Biochemist: The target is an antibiotic biosynthesis monooxygenase from the FCB group: MDQSVYWNLELHIKPEKKDTLQSLIDDMSASTKENEAGTLNYEWQVNEDMTECHIFERYTDSDALMVHLGNFQANFAERFFGILDIKRWQVYGNPNDQVKETLGSMGAQFLGRAGGFSR

The starting design is a 67-residue minibinder: DDDDDDEKSAEFYIKQLKRMLKSFKRMMKKMKKKGAPPEERQKYAKVFLILYKFTYRKLLEHLKKHQ

Structure prediction before any mutation:
């Protein structure tokens, strides 16, 4: 729990590509479920008019996240960015320096833990 | 758990490294065609290298477990 890295990625759906989004969701979800025991949550949400997409992602630790990023880069990045644009990306939890460097280079912001609890 | 699954995992990482390199080359070509600034291409290359090295280390760790 202390080592987890998580966020709710906010994305804009390219209007001309919205009919292709569901197949991407299905393919990425199936691949992640099959190959990534360390990806604990991978939950896609879209609004009613299919203009906005959110992905809640929770990883056991930084290594699990690096595995996911490798899979994403290898298999999905071109399709993903052909359909979606990152609107807001704020990372929580306990990312290590390697994750901070990698995700920071991709435009992520990092918020440190200030308190609270998780059951 | 199974040694056979671990051997298949090694092949998985080798395939993954090949796919990562293919995807990287294609994306770099696309960025260059679009006139992406050198700084943007360098950032992508740096991210790729970090991910490639990480995946390569996972392969090596997997192979070491079978010594």
């Amino acid at each position: 729990m202390d080592q987890s890295v998580y966020w709710n990625l906010e994305l804009h759906i390219k209007p001309e590509k919205k009919d292709t989004l569901q197949s991407l969701i299905d393919d990425m979800s199936a691949s992640t479920k099959e190959n990534e025991a360390g990806t604990l949550n991978y939950e896609w949400q879209v609004n009613e008019d299919m203009t906005e997409c959110h992905i809640f992602e929770r990883y056991t630790d930084s290594d699990a996240l690096m595995v996911h990023l490798g899979n994403f880069q290898a298999n999905f990045a071109e399709r993903f960015f052909g359909i979606l644009d990152i609107k807001r990306w704020q990372v929580y939890g306990n990312p290590n320096d390697q994750v901070k460097e990698t995700l920071g280079s991709m435009g992520a912001q990092f918020l440190g833990r200030a308190g609270g609890f998780s059951r | 758990d199974d040694d056979d699954d671990d051997e298949k995992s090694a092949e998985f990482y080798i395939k993954q490294l090949k796919r990562m390199l293919k995807s990287f080359k294609r994306m770099m070509k696309k960025m260059k065609k679009k006139g992406a600034p050198p700084e943007e291409r360098q950032k992508y290359a740096k991210v790729f290298l970090i991910l490639y090295k990480f995946t390569y280390r996972k392969l090596l760790e997997h192979l070491k477990k079978h010594q």

How does it sit?

Structural biologist: All structures and outcomes here are computed, not measured. The binder's first helix runs along target N71, Q73, A74 and E78, making many polar contacts. Its second lays V47, I50, L51 and F54 against a surface including target M66, V67, L69, Q98 and M106.

Biochemist: What about Q to I at position 16, M to E at 20 and K to P at 46?

Structural biologist: The variant is far inferior by the score, with no reliable placement. Originally, Q16 and M20 hydrogen-bond to target N71 and Q73, and K46 pairs with target E101. Proline may disrupt the second helix, but its effect isn't isolated.

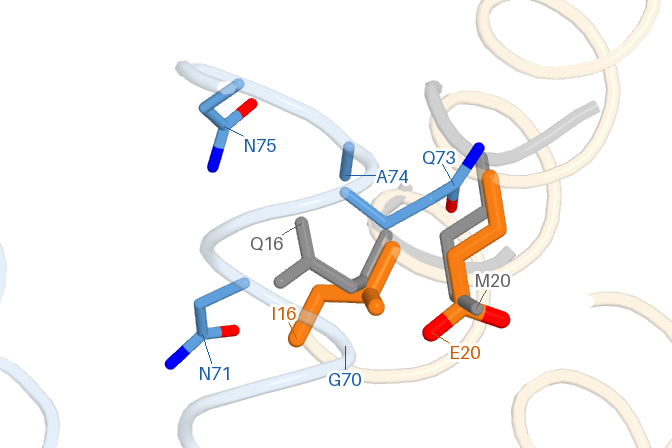
M to E at 20 and Q to I at 16, overlaid on the earlier pose near target N71 and Q73, with old side chains gray, new orange and target residues blue. Dashes in these pictures mark polar contacts in a single prediction; the discussion ignores those that don't recur across predictions.

Biochemist: And R to W at position 19, Y to F at 44 and F to S at 54?

Structural biologist: The modelled interface deteriorates, and the binder sits differently, with W19 against target G104. F44 lacks the hydroxyl for bonding to target Q73, while little S54 trades target D63, M66 and V67 for a brush with D85.

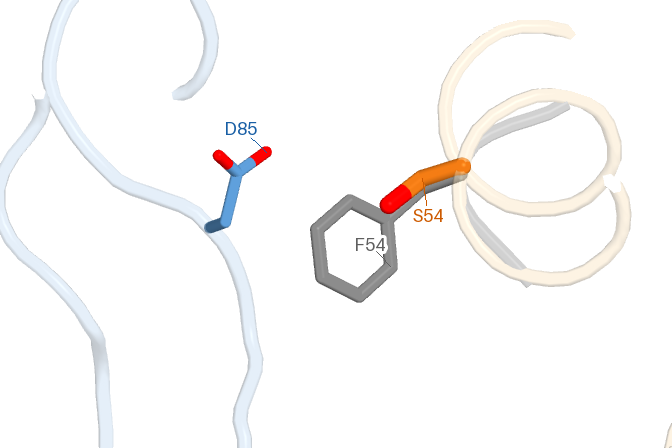
F to S at 54 near target D85, with the old binder overlaid on the new pose.

Biochemist: Q to N at position 16, R to K at 26, I to S at 50 and L to F at 51?

Structural biologist: That comes out far behind in the prediction, without a dependable pose. It alters the partners of target N71 and E78, plus two hydrophobic contacts on the second helix, so the cause is unclear.

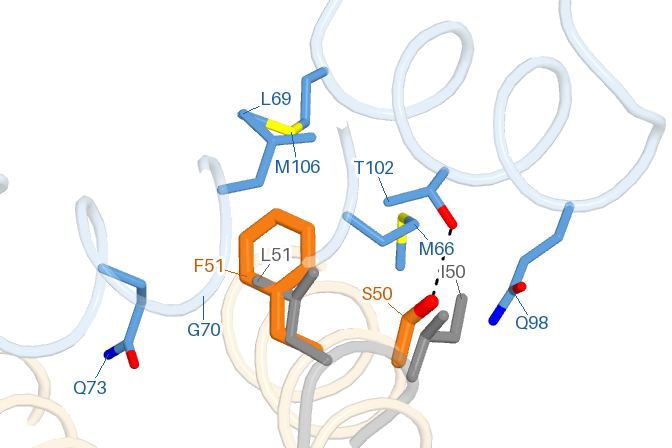
L to F at 51 and I to S at 50, near target M66, L69 and Q98.

Biochemist: S to Q at position 23, M to N at 27 and Y to L at 44?

Structural biologist: By the score it is far inferior, and its placement is uncertain. Beforehand, S23 and Y44 hydrogen-bond to target Q73, and M27 lies against target E78. Glutamine may be too long where serine reaches the target's backbone.

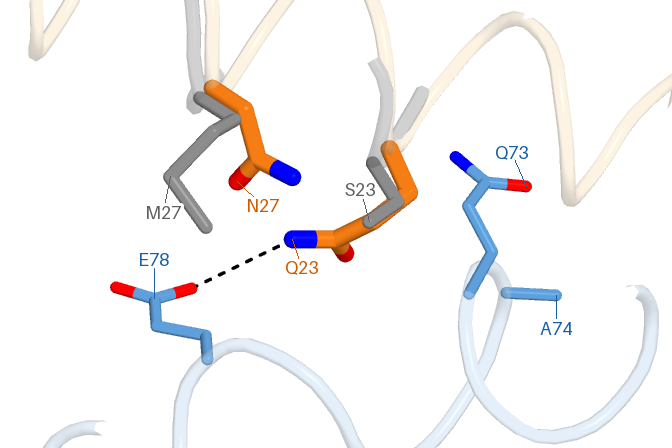
S to Q at 23 and M to N at 27, near target Q73, A74 and E78.

Biochemist: What does K to R at position 58 do?

Structural biologist: The modelled interface improves greatly, making this the best design so far. The second-helix lysine has no steady partner, whereas arginine rests on target V67, perhaps because its flat guanidinium group offers more surface. Binder K30 also settles against target E78.

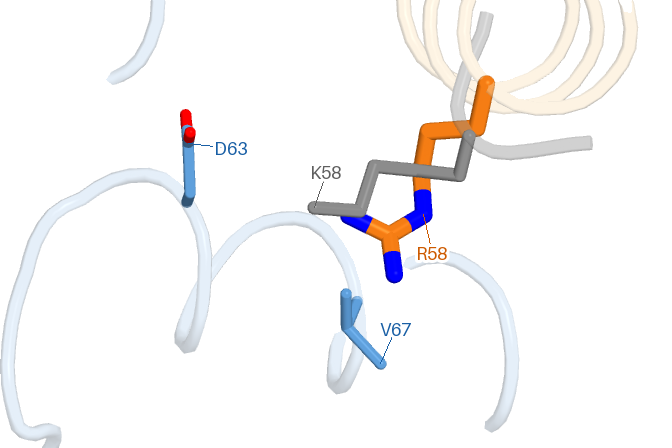
K to R at 58, near target D63 and V67.

Biochemist: With R58 kept, Y to L at position 13?

Structural biologist: It comes out behind in the prediction. Neither side chain steadily touches the target from this first-helix position, so contacts don't explain it.

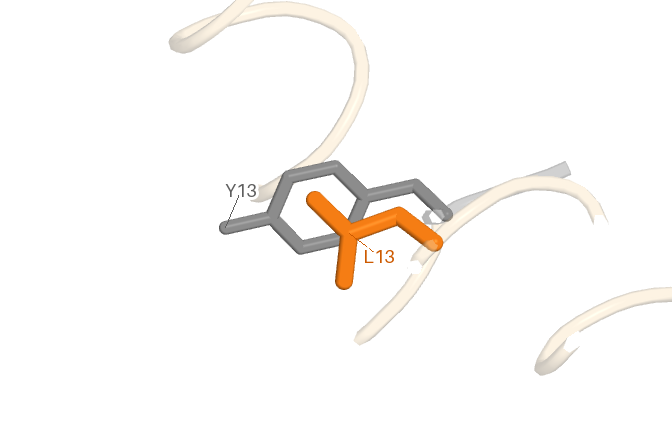
Y to L at 13, with no target residue close enough to draw.

Biochemist: L to W at position 51?

Structural biologist: The variant is far inferior by the score. Leucine fits against target M66, L69 and Q73, while tryptophan yields no credible pose, suggesting too little room for its rings.

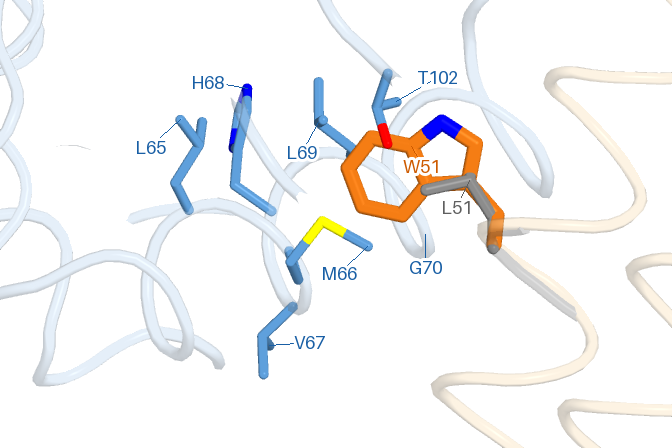
L to W at 51, overlaid on the earlier pose near target M66 and L69.

Biochemist: I to K at position 50, L to F at 51 and F to Y at 54?

Structural biologist: The modelled interface deteriorates sharply, leaving no reliable arrangement. Lysine might complement target E101, which I50 touches, but extra bulk and a hydroxyl may fit poorly around target M66.

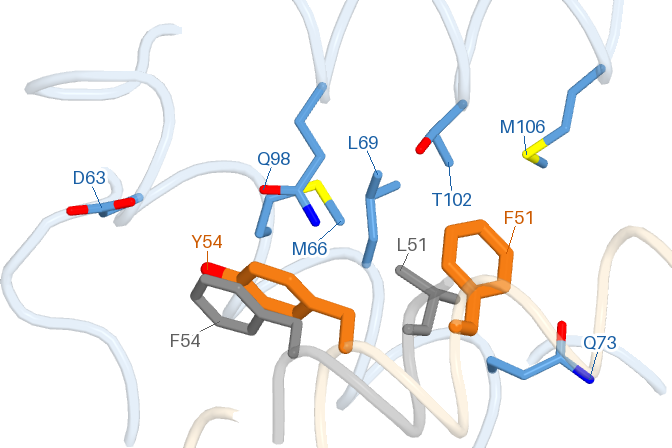
L to F at 51 and F to Y at 54, near target D63, M66 and L69.

Biochemist: F to V at position 54 alone?

Structural biologist: It falls far behind in the prediction and cannot be placed confidently. Phenylalanine spans target D63, M66 and V67. Valine is also hydrophobic, so the ring's reach and shape probably matter.

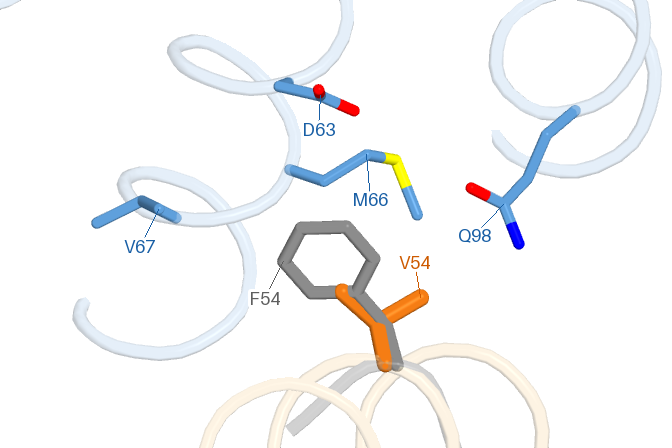
F to V at 54, near target D63, M66 and V67.

Biochemist: F to N at position 24?

Structural biologist: That is about level by the score and isn't kept. Both residues merely graze target Q73 from the first helix, which may explain the tolerance.

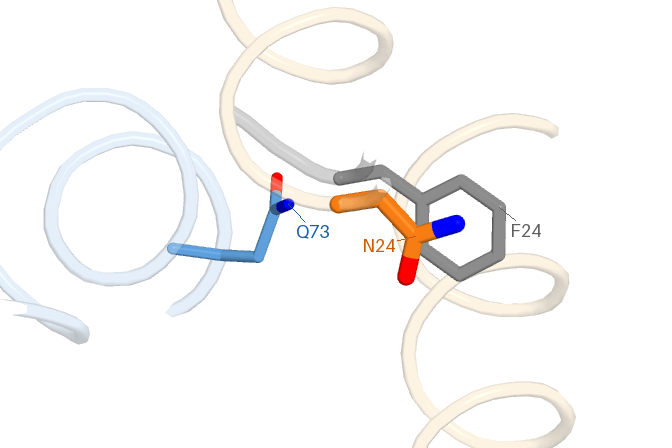
F to N at 24, near target Q73.

Biochemist: M to L at position 20?

Structural biologist: The modelled interface deteriorates badly. Leucine touches target Q73 and A74, but its backbone loses the hydrogen bond to Q73. Binder F48 and L51 also lose contact with target Q73 and M66, respectively, so branching may shift how both helices sit.

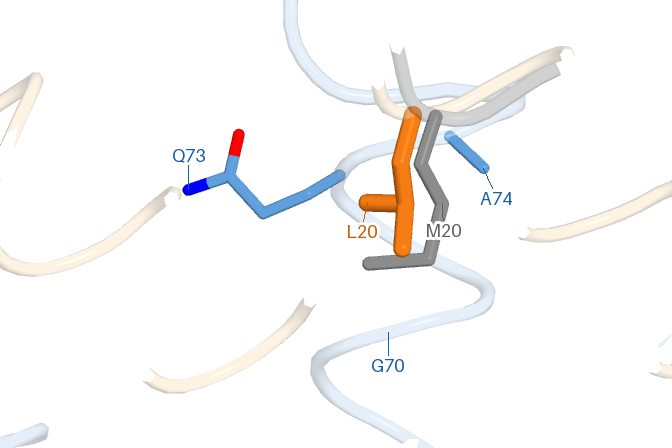
M to L at 20, near target Q73 and A74.

Biochemist: Y to L at position 44, I to S at 50 and F to T at 54?

Structural biologist: This is far inferior by the score, with no trustworthy pose. The hydroxyl bonding to target Q73 goes, and small polar residues probably cannot replace the packing against target E101, M66 and V67.

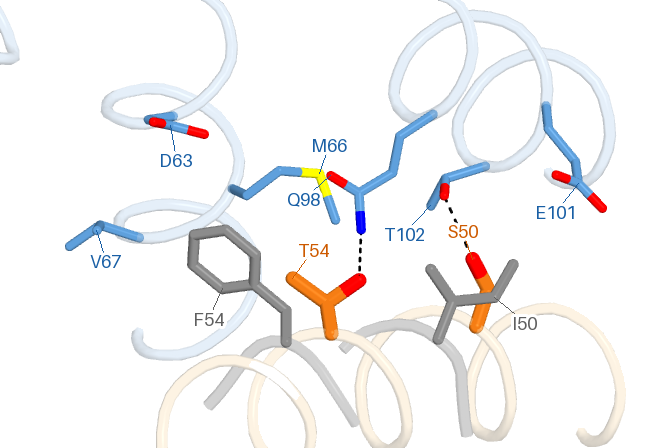
F to T at 54 and I to S at 50, near target M66, V67 and E101.

Biochemist: D to N at position 6, F to Y at 12, M to Q at 20 and R to K at 57?

Structural biologist: It comes out ahead in the prediction, and all four mutations carry forward. Q20 keeps the backbone hydrogen bond to target Q73 and adds another through its amide, though binder F48 loosens there. Y12 skims target N35 and N71, while N6 and K57 lack steady partners. Q20 is a plausible cause, but isn't isolated.

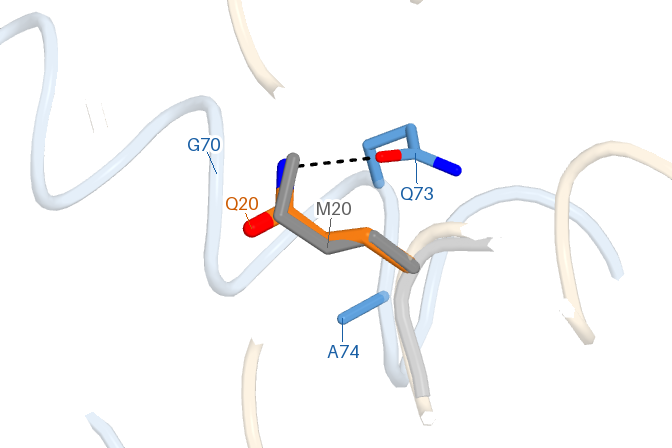
M to Q at 20, near target Q73 and A74.

Biochemist: D to S at position 2?

Structural biologist: The modelled interface holds about steady, and D2 stays. Neither loop residue engages the target, although binder K43 gains contact with target S105.

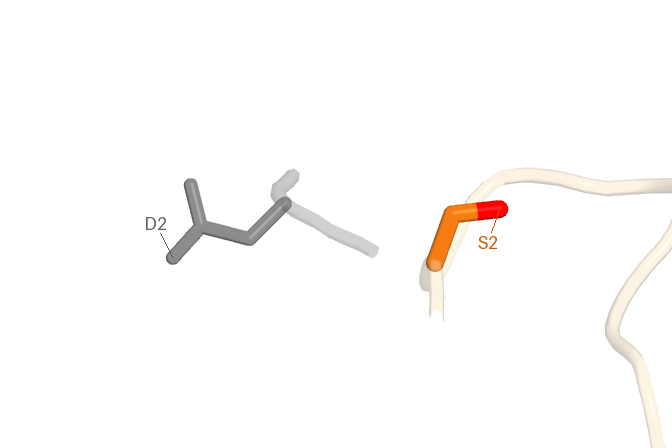
D to S at 2, with the old binder overlaid on the new pose and no target residue nearby.

Biochemist: S to T at position 23, F to D at 24, K to Y at 30 and K to R at 43?

Structural biologist: By the score, that is far inferior. T23 bonds to the backbone of target Q73 and A74, but binder Q20 loses its backbone bond. Y30 gives up the salt bridge to target E78 without a replacement contact, and D24 and R43 offer little.

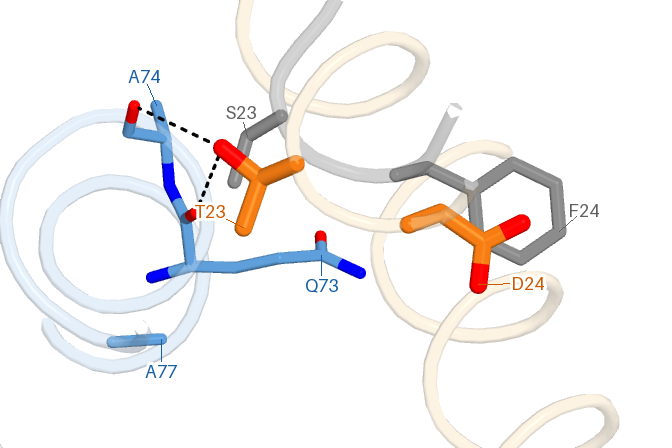
S to T at 23 and F to D at 24, near target Q73 and A74.

Biochemist: Q to W at position 16, Q to V at 20, Y to Q at 44 and I to Q at 50?

Structural biologist: The variant lands far behind in the prediction. W16, Q44 and Q50 all hydrogen-bond to the target, Q50 reaching its Q98 and E101. Yet V20 loses both bonds to target Q73, and binder M27 and K46 let go of target E78 and E101. New hydrogen bonds apparently don't offset such losses.

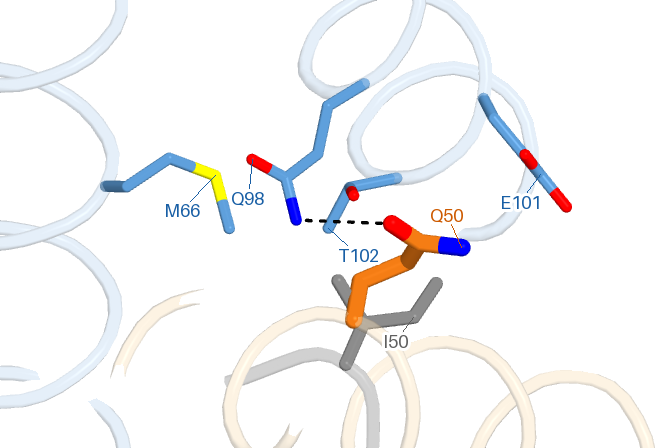
I to Q at 50, near target Q98, E101 and T102.

Biochemist: F to L at position 24, F to M at 48 and L to T at 51?

Structural biologist: The modelled interface deteriorates severely, and no convincing pose emerges. Both phenylalanines only brush target Q73 beforehand, so I suspect the smaller, polar threonine, which replaces leucine against target L69 and Q73.

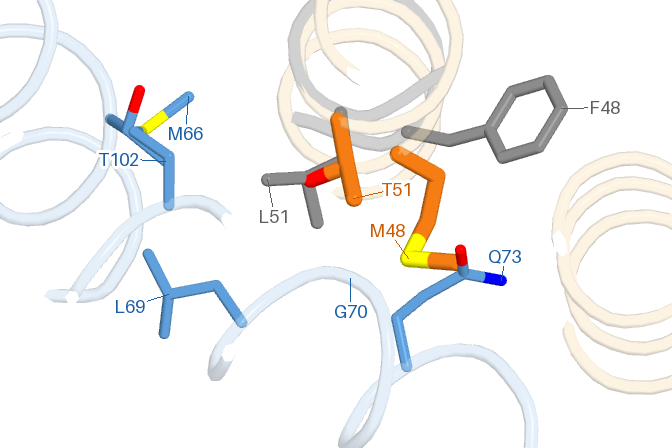
L to T at 51 and F to M at 48, overlaid on the earlier pose near target L69 and Q73.

Biochemist: S to P at position 9, Q to L at 16 and K to I at 30?

Structural biologist: This is superior by the score and becomes the best design so far. L16 gives up the hydrogen bond to target N71, I30 replaces the salt bridge to target E78 with packing, and binder F48 regains target Q73. P9 has no steady contact but might stiffen its loop. No single mutation can take the credit.

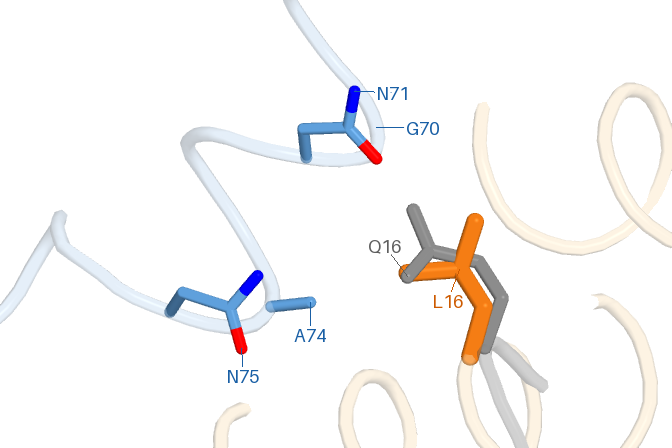
Q to L at 16, near target G70, N71 and A74.

Biochemist: Q to I at position 20, V to L at 47 and I to F at 50?

Structural biologist: It comes out far behind in the prediction, with no reliable placement. Isoleucine lacks the amide that bonds to target Q73, and the larger L47 and F50 may crowd target M106, Q98 and E101.

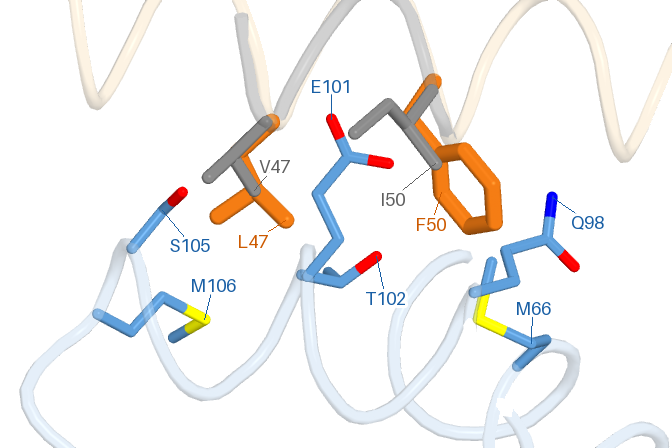
I to F at 50 and V to L at 47, overlaid on the earlier pose near target Q98, E101 and M106.

Biochemist: Which design is best overall?

Structural biologist: The one carrying N6, P9, Y12, L16, Q20, I30, K57 and R58: DDDDDNEKPAEYYIKLLKRQLKSFKRMMKIMKKKGAPPEERQKYAKVFLILYKFTYKRLLEHLKKHQ

It is far superior to the start by the score. Its predicted interface is confident and includes loop contacts from binder N6 and K8 to target A37 and N35.

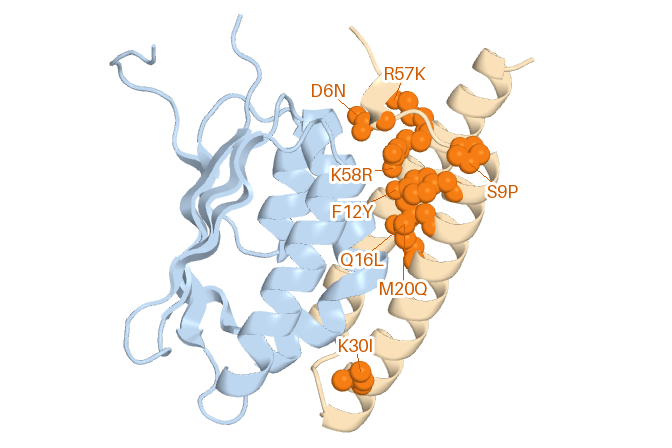
The final complex, with the target pale blue, the binder pale orange and side chains that differ from the start as orange spheres.

Biochemist: So what does this target want from a binder?

Structural biologist: On the binder's second helix, the predictions favor closely fitted hydrophobic residues: leucine at 51 against target L69 and Q73, and phenylalanine at 54 across target D63, M66 and V67. Arginine at 58 extends that cover. V47, I50 and the K46 salt bridge to target E101 accompany them, though none is tested alone.

On the first helix, they favor an unbranched, uncharged residue at 20, with glutamine bonding to target Q73, alongside a small serine at 23 and R26 and M27 against target E78. The polar contacts at 16 and 30 appear replaceable. The predictions most clearly disfavor tryptophan at 51, valine at 54 and leucine at 20, suggesting that hydrophobicity cannot substitute for shape.